Client: My target is hemerythrin, an iron-containing oxygen-binding protein. Its sequence is: MGFEIPEPFVWDESFMVFYEELDEEHKGLFQACFDMSKDKTSKKALEKFQQVISDHFVNEETYMIRAIYPALMPHKRQHDAFLHKIEDWEAPVSDVDVIFAKDWLVNHIKTTDFKYIGKLYHAKGVTDR

My starting minibinder is: NEREEEEEEEIERILEALKMLLSPEDFEKIIKAYEKAKADGKSPEAIVDALLKAYKELRRRSR

Backbone model:
């Protein structure tokens, strides 16, 4: 029904968007989600996941703003929807919540993020080689 | 001259994108950041940086 969820939940090159900072942030999202999945009772792991998600969305949005990315609004709406979904999570998180987060991350990157490949950093010039 | 016009147009396009993203109340805060940066004599790049910083601050608070 979507893309396969990696097991173990680790970023690999199939998720690459080719913007160095964003790819590094994506690796961090996978790590935070994996850490939460390994200790579902940890409030700290849940809060770290929520924090890295929020930080990444804000930074990714500034790339799109600077580039005047045409689909910025629908992209941001997906970010808002996910943030609203996870904002009231409490430890212990359930297996259903963990699967939801993993599935969302995989599908968001491979469908929505992939659309901006080659279109960011437009203000300075072409960012792809 | 042509370079100054291009820099002004880039800033205007960024402001337009921010206007579409934000509520009128939040966009007013963006405009205040822009006007302050201009009054301080900041370069076009520094103005863009100020606008994006203001967006980040608004975005984090709206959670």
């Amino acid at each position: 029904m979507g893309f396969e969820i990696p097991e173990p939940f680790v970023w690999d090159e199939s998720f690459m968007v080719f913007y160095e900072e964003l790819d590094e942030e994506h690796k961090g999202l996978f790590q935070a989600c994996f850490d939460m999945s390994k200790d579902k009772t940890s409030k700290k792991a849940l809060e770290k996941f929520q924090q890295v998600i929020s930080d990444h969305f804000v930074n990714e949005e500034t790339y799109m703003i600077r580039a005047i990315y045409p689909a910025l609004m629908p992209h941001k709406r997906q970010h808002d929807a996910f943030l609203h979904k996870i904002e009231d999570w409490e430890a212990p998180v359930s297996d259903v919540d963990v699967i939801f987060a993993k599935d969302w991350l995989v599908n968001h990157i491979k469908t929505t993020d992939f659309k901006y490949i080659g279109k960011l950093y437009h203000a300075k010039g072409v960012t792809d080689r | 001259n042509e370079r100054e016009e291009e820099e002004e147009e880039e800033i205007e396009r960024i402001l337009e994108a921010l206007k579409m993203l934000l509520s009128p109340e939040d966009f007013e805060k963006i405009i205040k950041a822009y006007e302050k940066a201009k009054a301080d004599g900041k370069s076009p790049e520094a103005i863009v940086d100020a606008l994006l910083k203001a967006y980040k601050e608004l975005r984090r608070r709206s959670r």

Where does it sit?

Consultant: On a mostly helical face, where the target's nonpolar V58, I65 and I68 lie among the charged D55, E61, R66, K76 and D80. The binder meets it with helices 1 and 3. All structures and binding outcomes here are computed predictions, not measurements. Each variant is compared with the template, meaning the best design so far.

Client: R60K in the binder: keep or toss, binding-wise?

Consultant: Either. Predicted binding is about the same, so the template stays. On helix 3, lysine preserves the positive charge and the salt bridge that arginine makes with target D55.

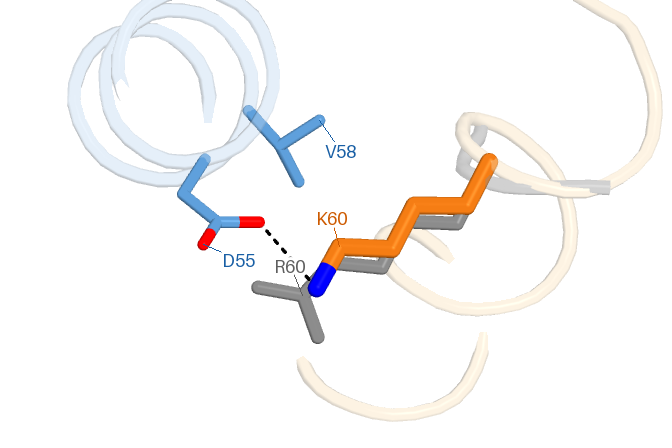
R60K near target D55 and V58, with the old side chain gray, the new one orange and target residues blue. Throughout, dashed lines are the polar contacts of just the one model drawn; a bond that most other predictions lack is treated as absent in the text.

Client: Does R13K with L52P undermine what the template already does well?

Consultant: Yes, predicted binding is far worse. Position 13 on helix 1 still meets target I68, but position 52 on helix 3 loses target I65. Target R66 also trades its salt bridge from binder E45 to D49. Proline disrupts helices, making it the likelier culprit, though the edits aren't separated.

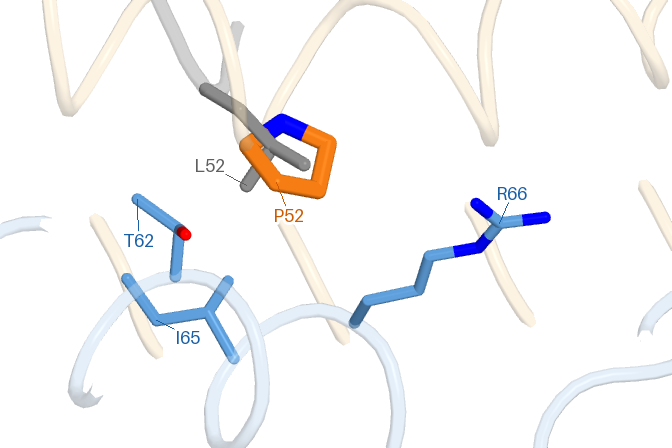
L52P with target T62, I65 and R66.

Client: Weaker or stronger: the binder with R13Q and E45N?

Consultant: Stronger, by prediction, and this becomes the template. Binder Q13 rests against target I68 as arginine does. On helix 3, N45 gives up the salt bridge to target R66 and only grazes it. Those contacts don't explain the gain, and neither edit can claim it alone.

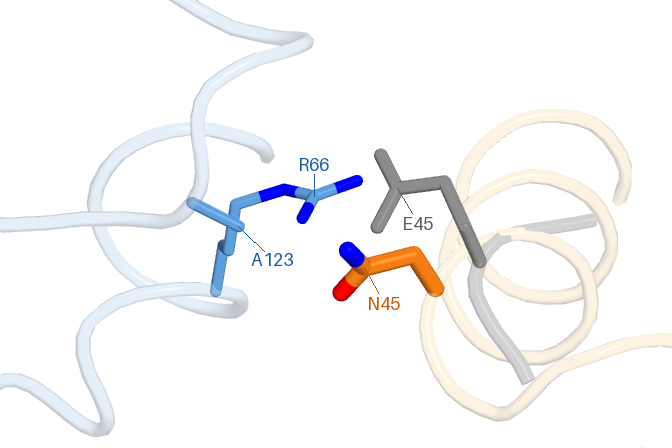
E45N with target R66 and A123.

Client: Verdict on L52F?

Consultant: Detrimental to predicted binding, so leucine stays. Phenylalanine meets the same target residues, T62, I65 and R66. However, binder I14 loses target I68 and binder V48 loses target R66, although binder E10 gains a salt bridge to that arginine. The bulkier ring may shift how the helices sit.

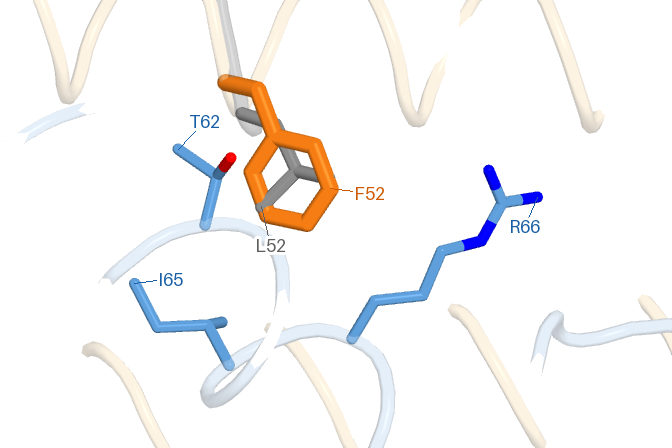
L52F with target T62, I65 and R66.

Client: Does L18F impair binding to the target?

Consultant: No; modelled binding is left intact, and the template is unchanged. Either side chain reaches target I65 from helix 1, so this position seems to have room for a ring.

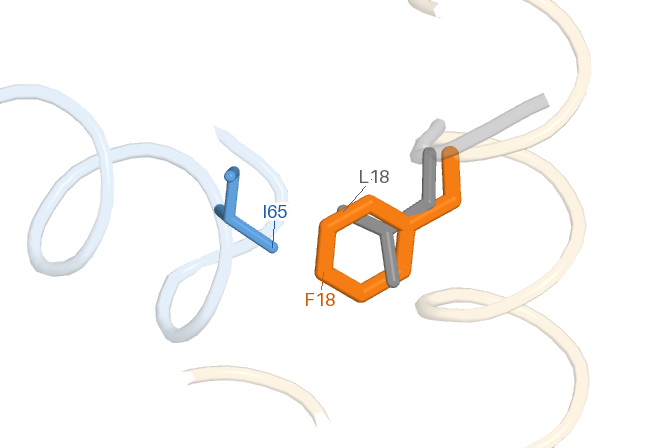
L18F beside target I65.

Client: A17Q: keep or toss?

Consultant: Keep; predicted binding improves, and Q17 joins the template. Alanine on helix 1 only brushes target L72. Glutamine lies against target I68 and L72 and hydrogen-bonds to the backbone of target Y69. It plausibly fills space that alanine leaves empty beside this loop.

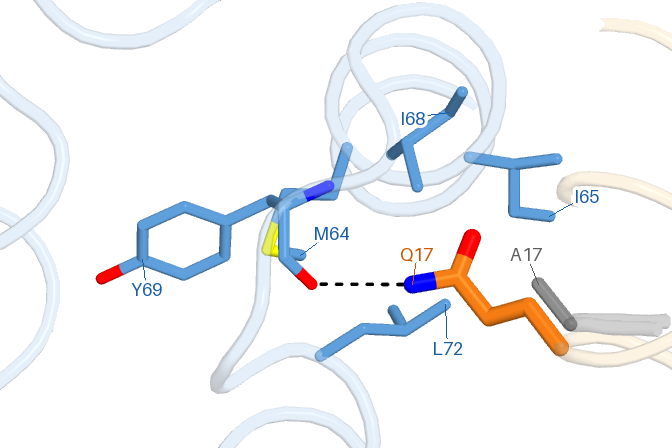
A17Q with target I68, Y69 and L72.

Client: Do K56R and R60M together undermine the template?

Consultant: No, the variant is predicted to keep pace, but isn't carried forward. On helix 3, R56 retains lysine's contacts with target V58 and T62 and adds hydrogen bonds to target N59 and T62. Binder M60 settles against target V58, which R60 now hardly reaches. Extra contacts need not bring a gain.

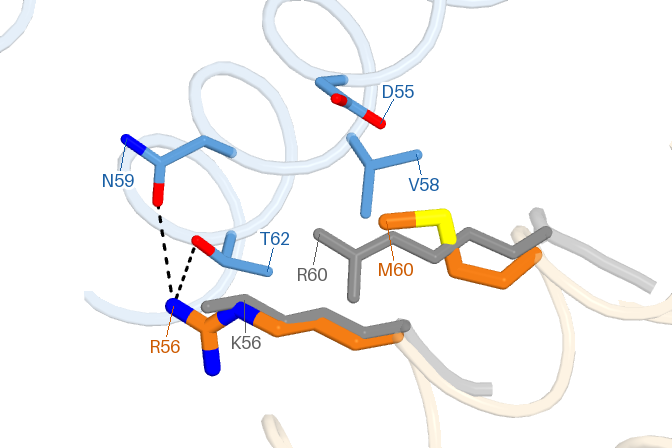
K56R and R60M with target D55, V58, N59 and T62.

Client: Weaker or stronger with R60Y?

Consultant: Neither, in the predictions, so R60 stays. Tyrosine turns glancing contacts into a hydrogen bond with target D55 and packing against target V58. Position 60 appears to have little influence.

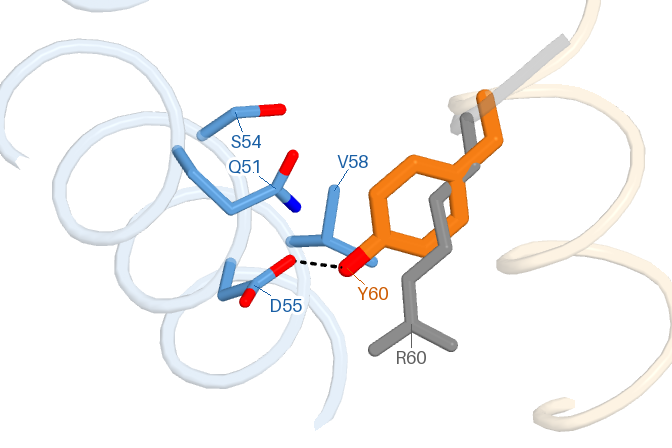
R60Y with target Q51, S54, D55 and V58.

Client: Verdict on E8Q?

Consultant: Neutral for computed binding, and the template stands. Neither side chain at this helix 1 position holds a contact with the target, which probably explains why removing the charge matters little.

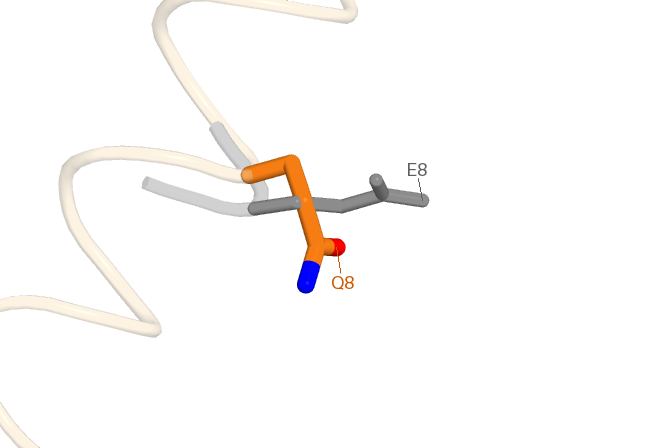
E8Q, with no target residue close enough to be drawn.

Client: Does R60Q with R63K impair binding?

Consultant: No; binding is expected to hold level, and neither edit is adopted. Binder Q60 gains a hydrogen bond to target D55, perhaps merely replacing one to water. Position 63, at the binder's tail, has no lasting target contact as arginine or lysine.

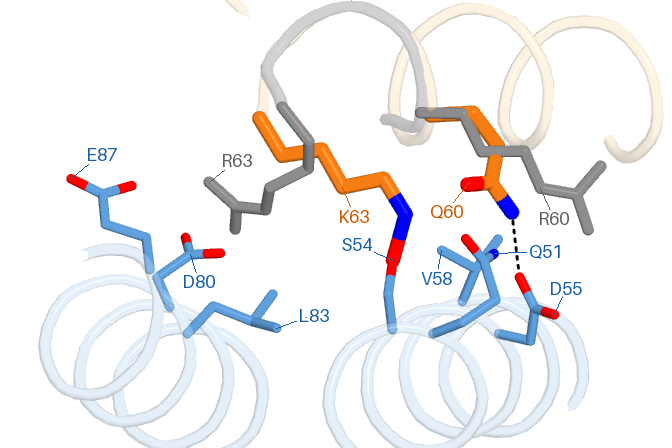
R60Q and R63K with target residues including D55, V58, D80 and L83.

Client: V48L plus L52F: keep or toss?

Consultant: Toss; predicted binding worsens. On helix 3, valine at 48 sits against target R66, whereas leucine only skims it. Binder F52 still meets target T62, I65 and R66. Since L52F is also unfavorable alone, the ring is a reasonable suspect, and V48L doesn't rescue it.

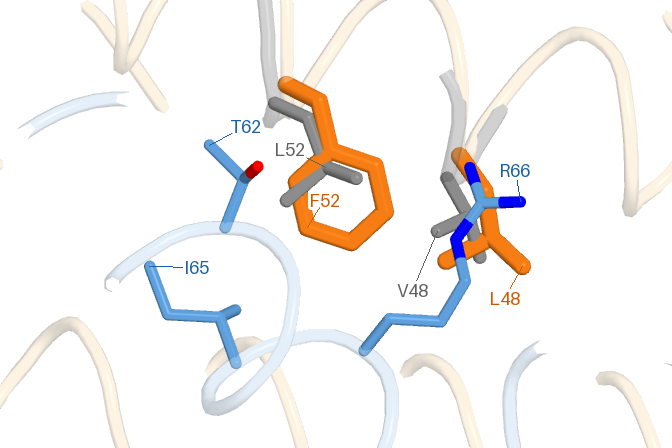
L52F and V48L with target T62, I65 and R66.

Client: Does R63L undermine what the template does well?

Consultant: No, its predicted binding keeps pace, and the template retains R63. Leucine gives the unengaged tail a nonpolar contact with target L83, but a chain end may be too mobile to profit from it.

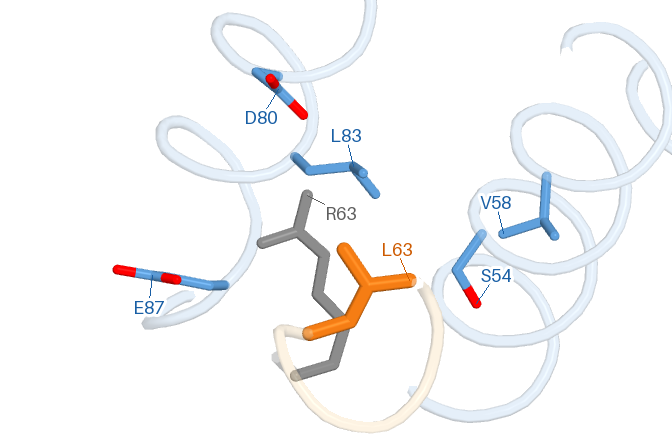
R63L with target S54, V58, D80, L83 and E87.

Client: Weaker or stronger: the binder with Q17N?

Consultant: Neither, as modelled, so Q17 stays. The shorter asparagine only brushes target I68, losing the contact with target L72 and the hydrogen bond to target Y69. Those particular contacts therefore seem dispensable, and can't fully explain glutamine's advantage over alanine.

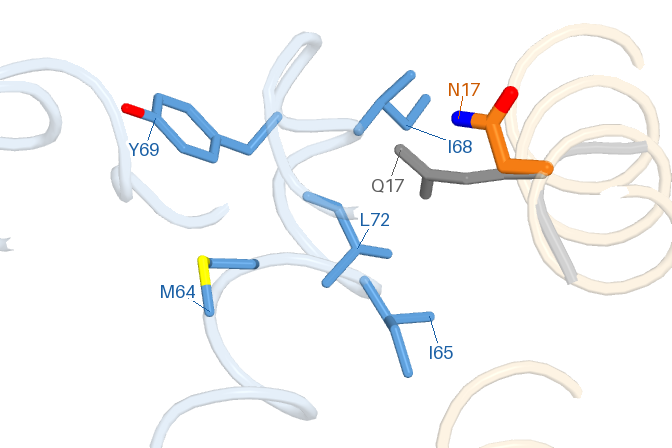
Q17N with target I68, Y69 and L72.

Client: Verdict on Q17W with R63V?

Consultant: Detrimental, the predictions say, and both are dropped. Binder W17 keeps target I68 but swaps target L72 and Y69 for P70 and M73. Binder L21 loses target M73 and regains target I65, while binder V63 just grazes target S54 and L83. Other edits at 63 are neutral, so crowding by tryptophan is the likelier cause, though it isn't isolated.

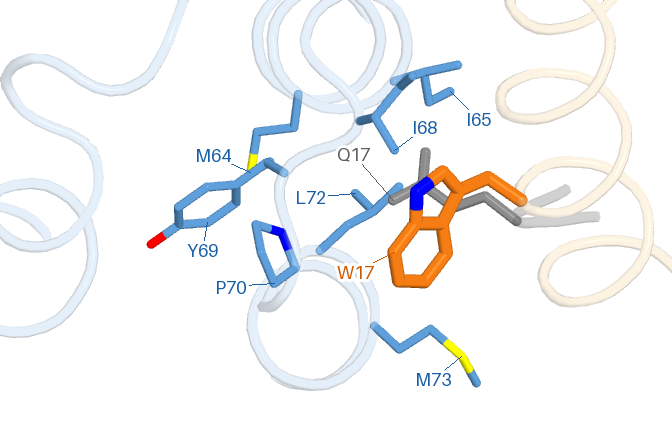
Q17W with target I68, Y69, P70, L72 and M73.

Client: Do E10Y and R59W impair binding?

Consultant: No, they improve predicted binding, and both enter the template. On helix 1, E10 hardly engages the target, whereas Y10 hydrogen-bonds to the backbone of target R66 and lies against target I68 and V126.

On helix 3, R59 forms salt bridges with target E61 and D80 but sits near the like-charged target K76. Tryptophan gives up those bridges, keeps target V58, adds target S54 and L83, and hydrogen-bonds to target E61. Binder I14 and L21 also gain contact with target I65, while binder Q17 loses its hydrogen bond. Burying more surface and easing repulsion could both help, but the credit belongs to the pair.

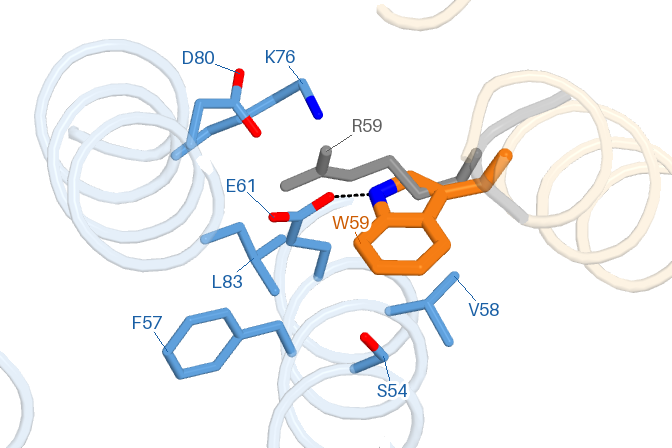
R59W with target S54, V58, E61, K76, D80 and L83.

Client: I14V with P44A: keep or toss?

Consultant: Either. Computed binding is essentially unaffected, so the template stays. On helix 1, the smaller V14 holds target I68 but loses target I65 and R66. On helix 3, A44 loses proline's faint contact with target T127. These losses seem tolerable.

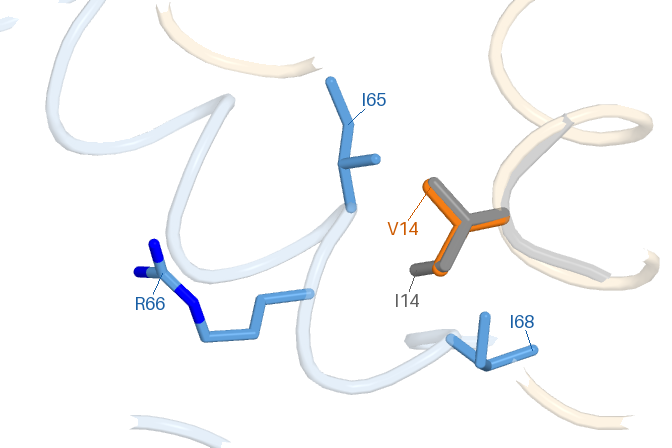
I14V with target I65, R66 and I68.

Client: Does N45E undermine the template?

Consultant: No, it is predicted to keep pace, and N45 remains. In this template, N45 hydrogen-bonds to target T127, D128 and the K124 backbone. Glutamate only skims target V126, while binder R60 regains a salt bridge with target D55. Either that compensates, or the asparagine's network contributes less than it appears to.

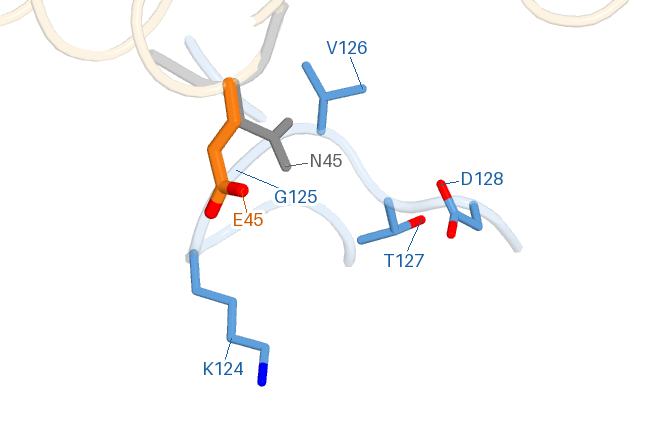
N45E with target K124, G125, V126, T127 and D128.

Client: Weaker or stronger with Y10L and L18V?

Consultant: Weaker, by prediction, so neither is kept. Binder L10 still meets target I68 but loses target V126 and the hydrogen bond to the target's R66 backbone. Binder V18 keeps target I65. Elsewhere, binder I14 loses target I65 and R66, and binder Y55 loses its hydrogen bond to target K76. Smaller side chains may seat helix 1 less snugly, though either edit could be responsible.

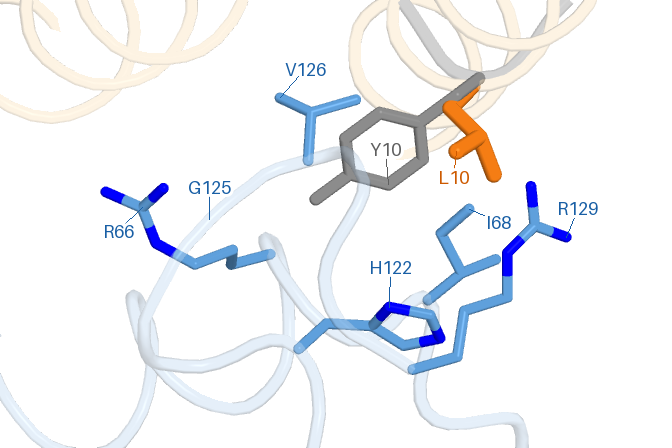
Y10L with target residues including R66, I68 and V126.

Client: Which design comes out best overall?

Consultant: The one carrying E10Y, R13Q, A17Q, E45N and R59W. It is predicted to bind far better than the start, with a confidently modelled interface. Its sequence is: NEREEEEEEYIEQILEQLKMLLSPEDFEKIIKAYEKAKADGKSPNAIVDALLKAYKELWRRSR

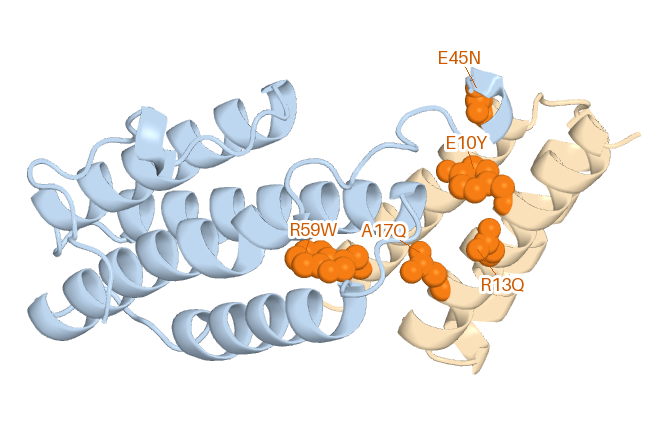
The whole final complex, with the target pale blue, the binder pale orange and side chains that differ from the start as orange spheres.

Client: So what does this target want from a binder?

Consultant: The predictions favor a nonpolar core around target I65, supplied by binder I14, L18, L21, L52 and Y55, although L21 and Y55 are never varied. Position 52 does best with leucine, while 18 accepts phenylalanine. On the flanks, they favor binder Y10 and W59 together, aromatics that both cover surface and hydrogen-bond. Beside target I68, binder position 17 suits an amide, glutamine or asparagine. Binder Q13 and N45 help as a pair, though N45 later proves replaceable.

Binder positions 8, 60 and 63 seem indifferent to the edits tried. The predictions argue against phenylalanine at 52 and, on the evidence of paired edits, against proline there, tryptophan at 17, and shrinking 10 and 18 together.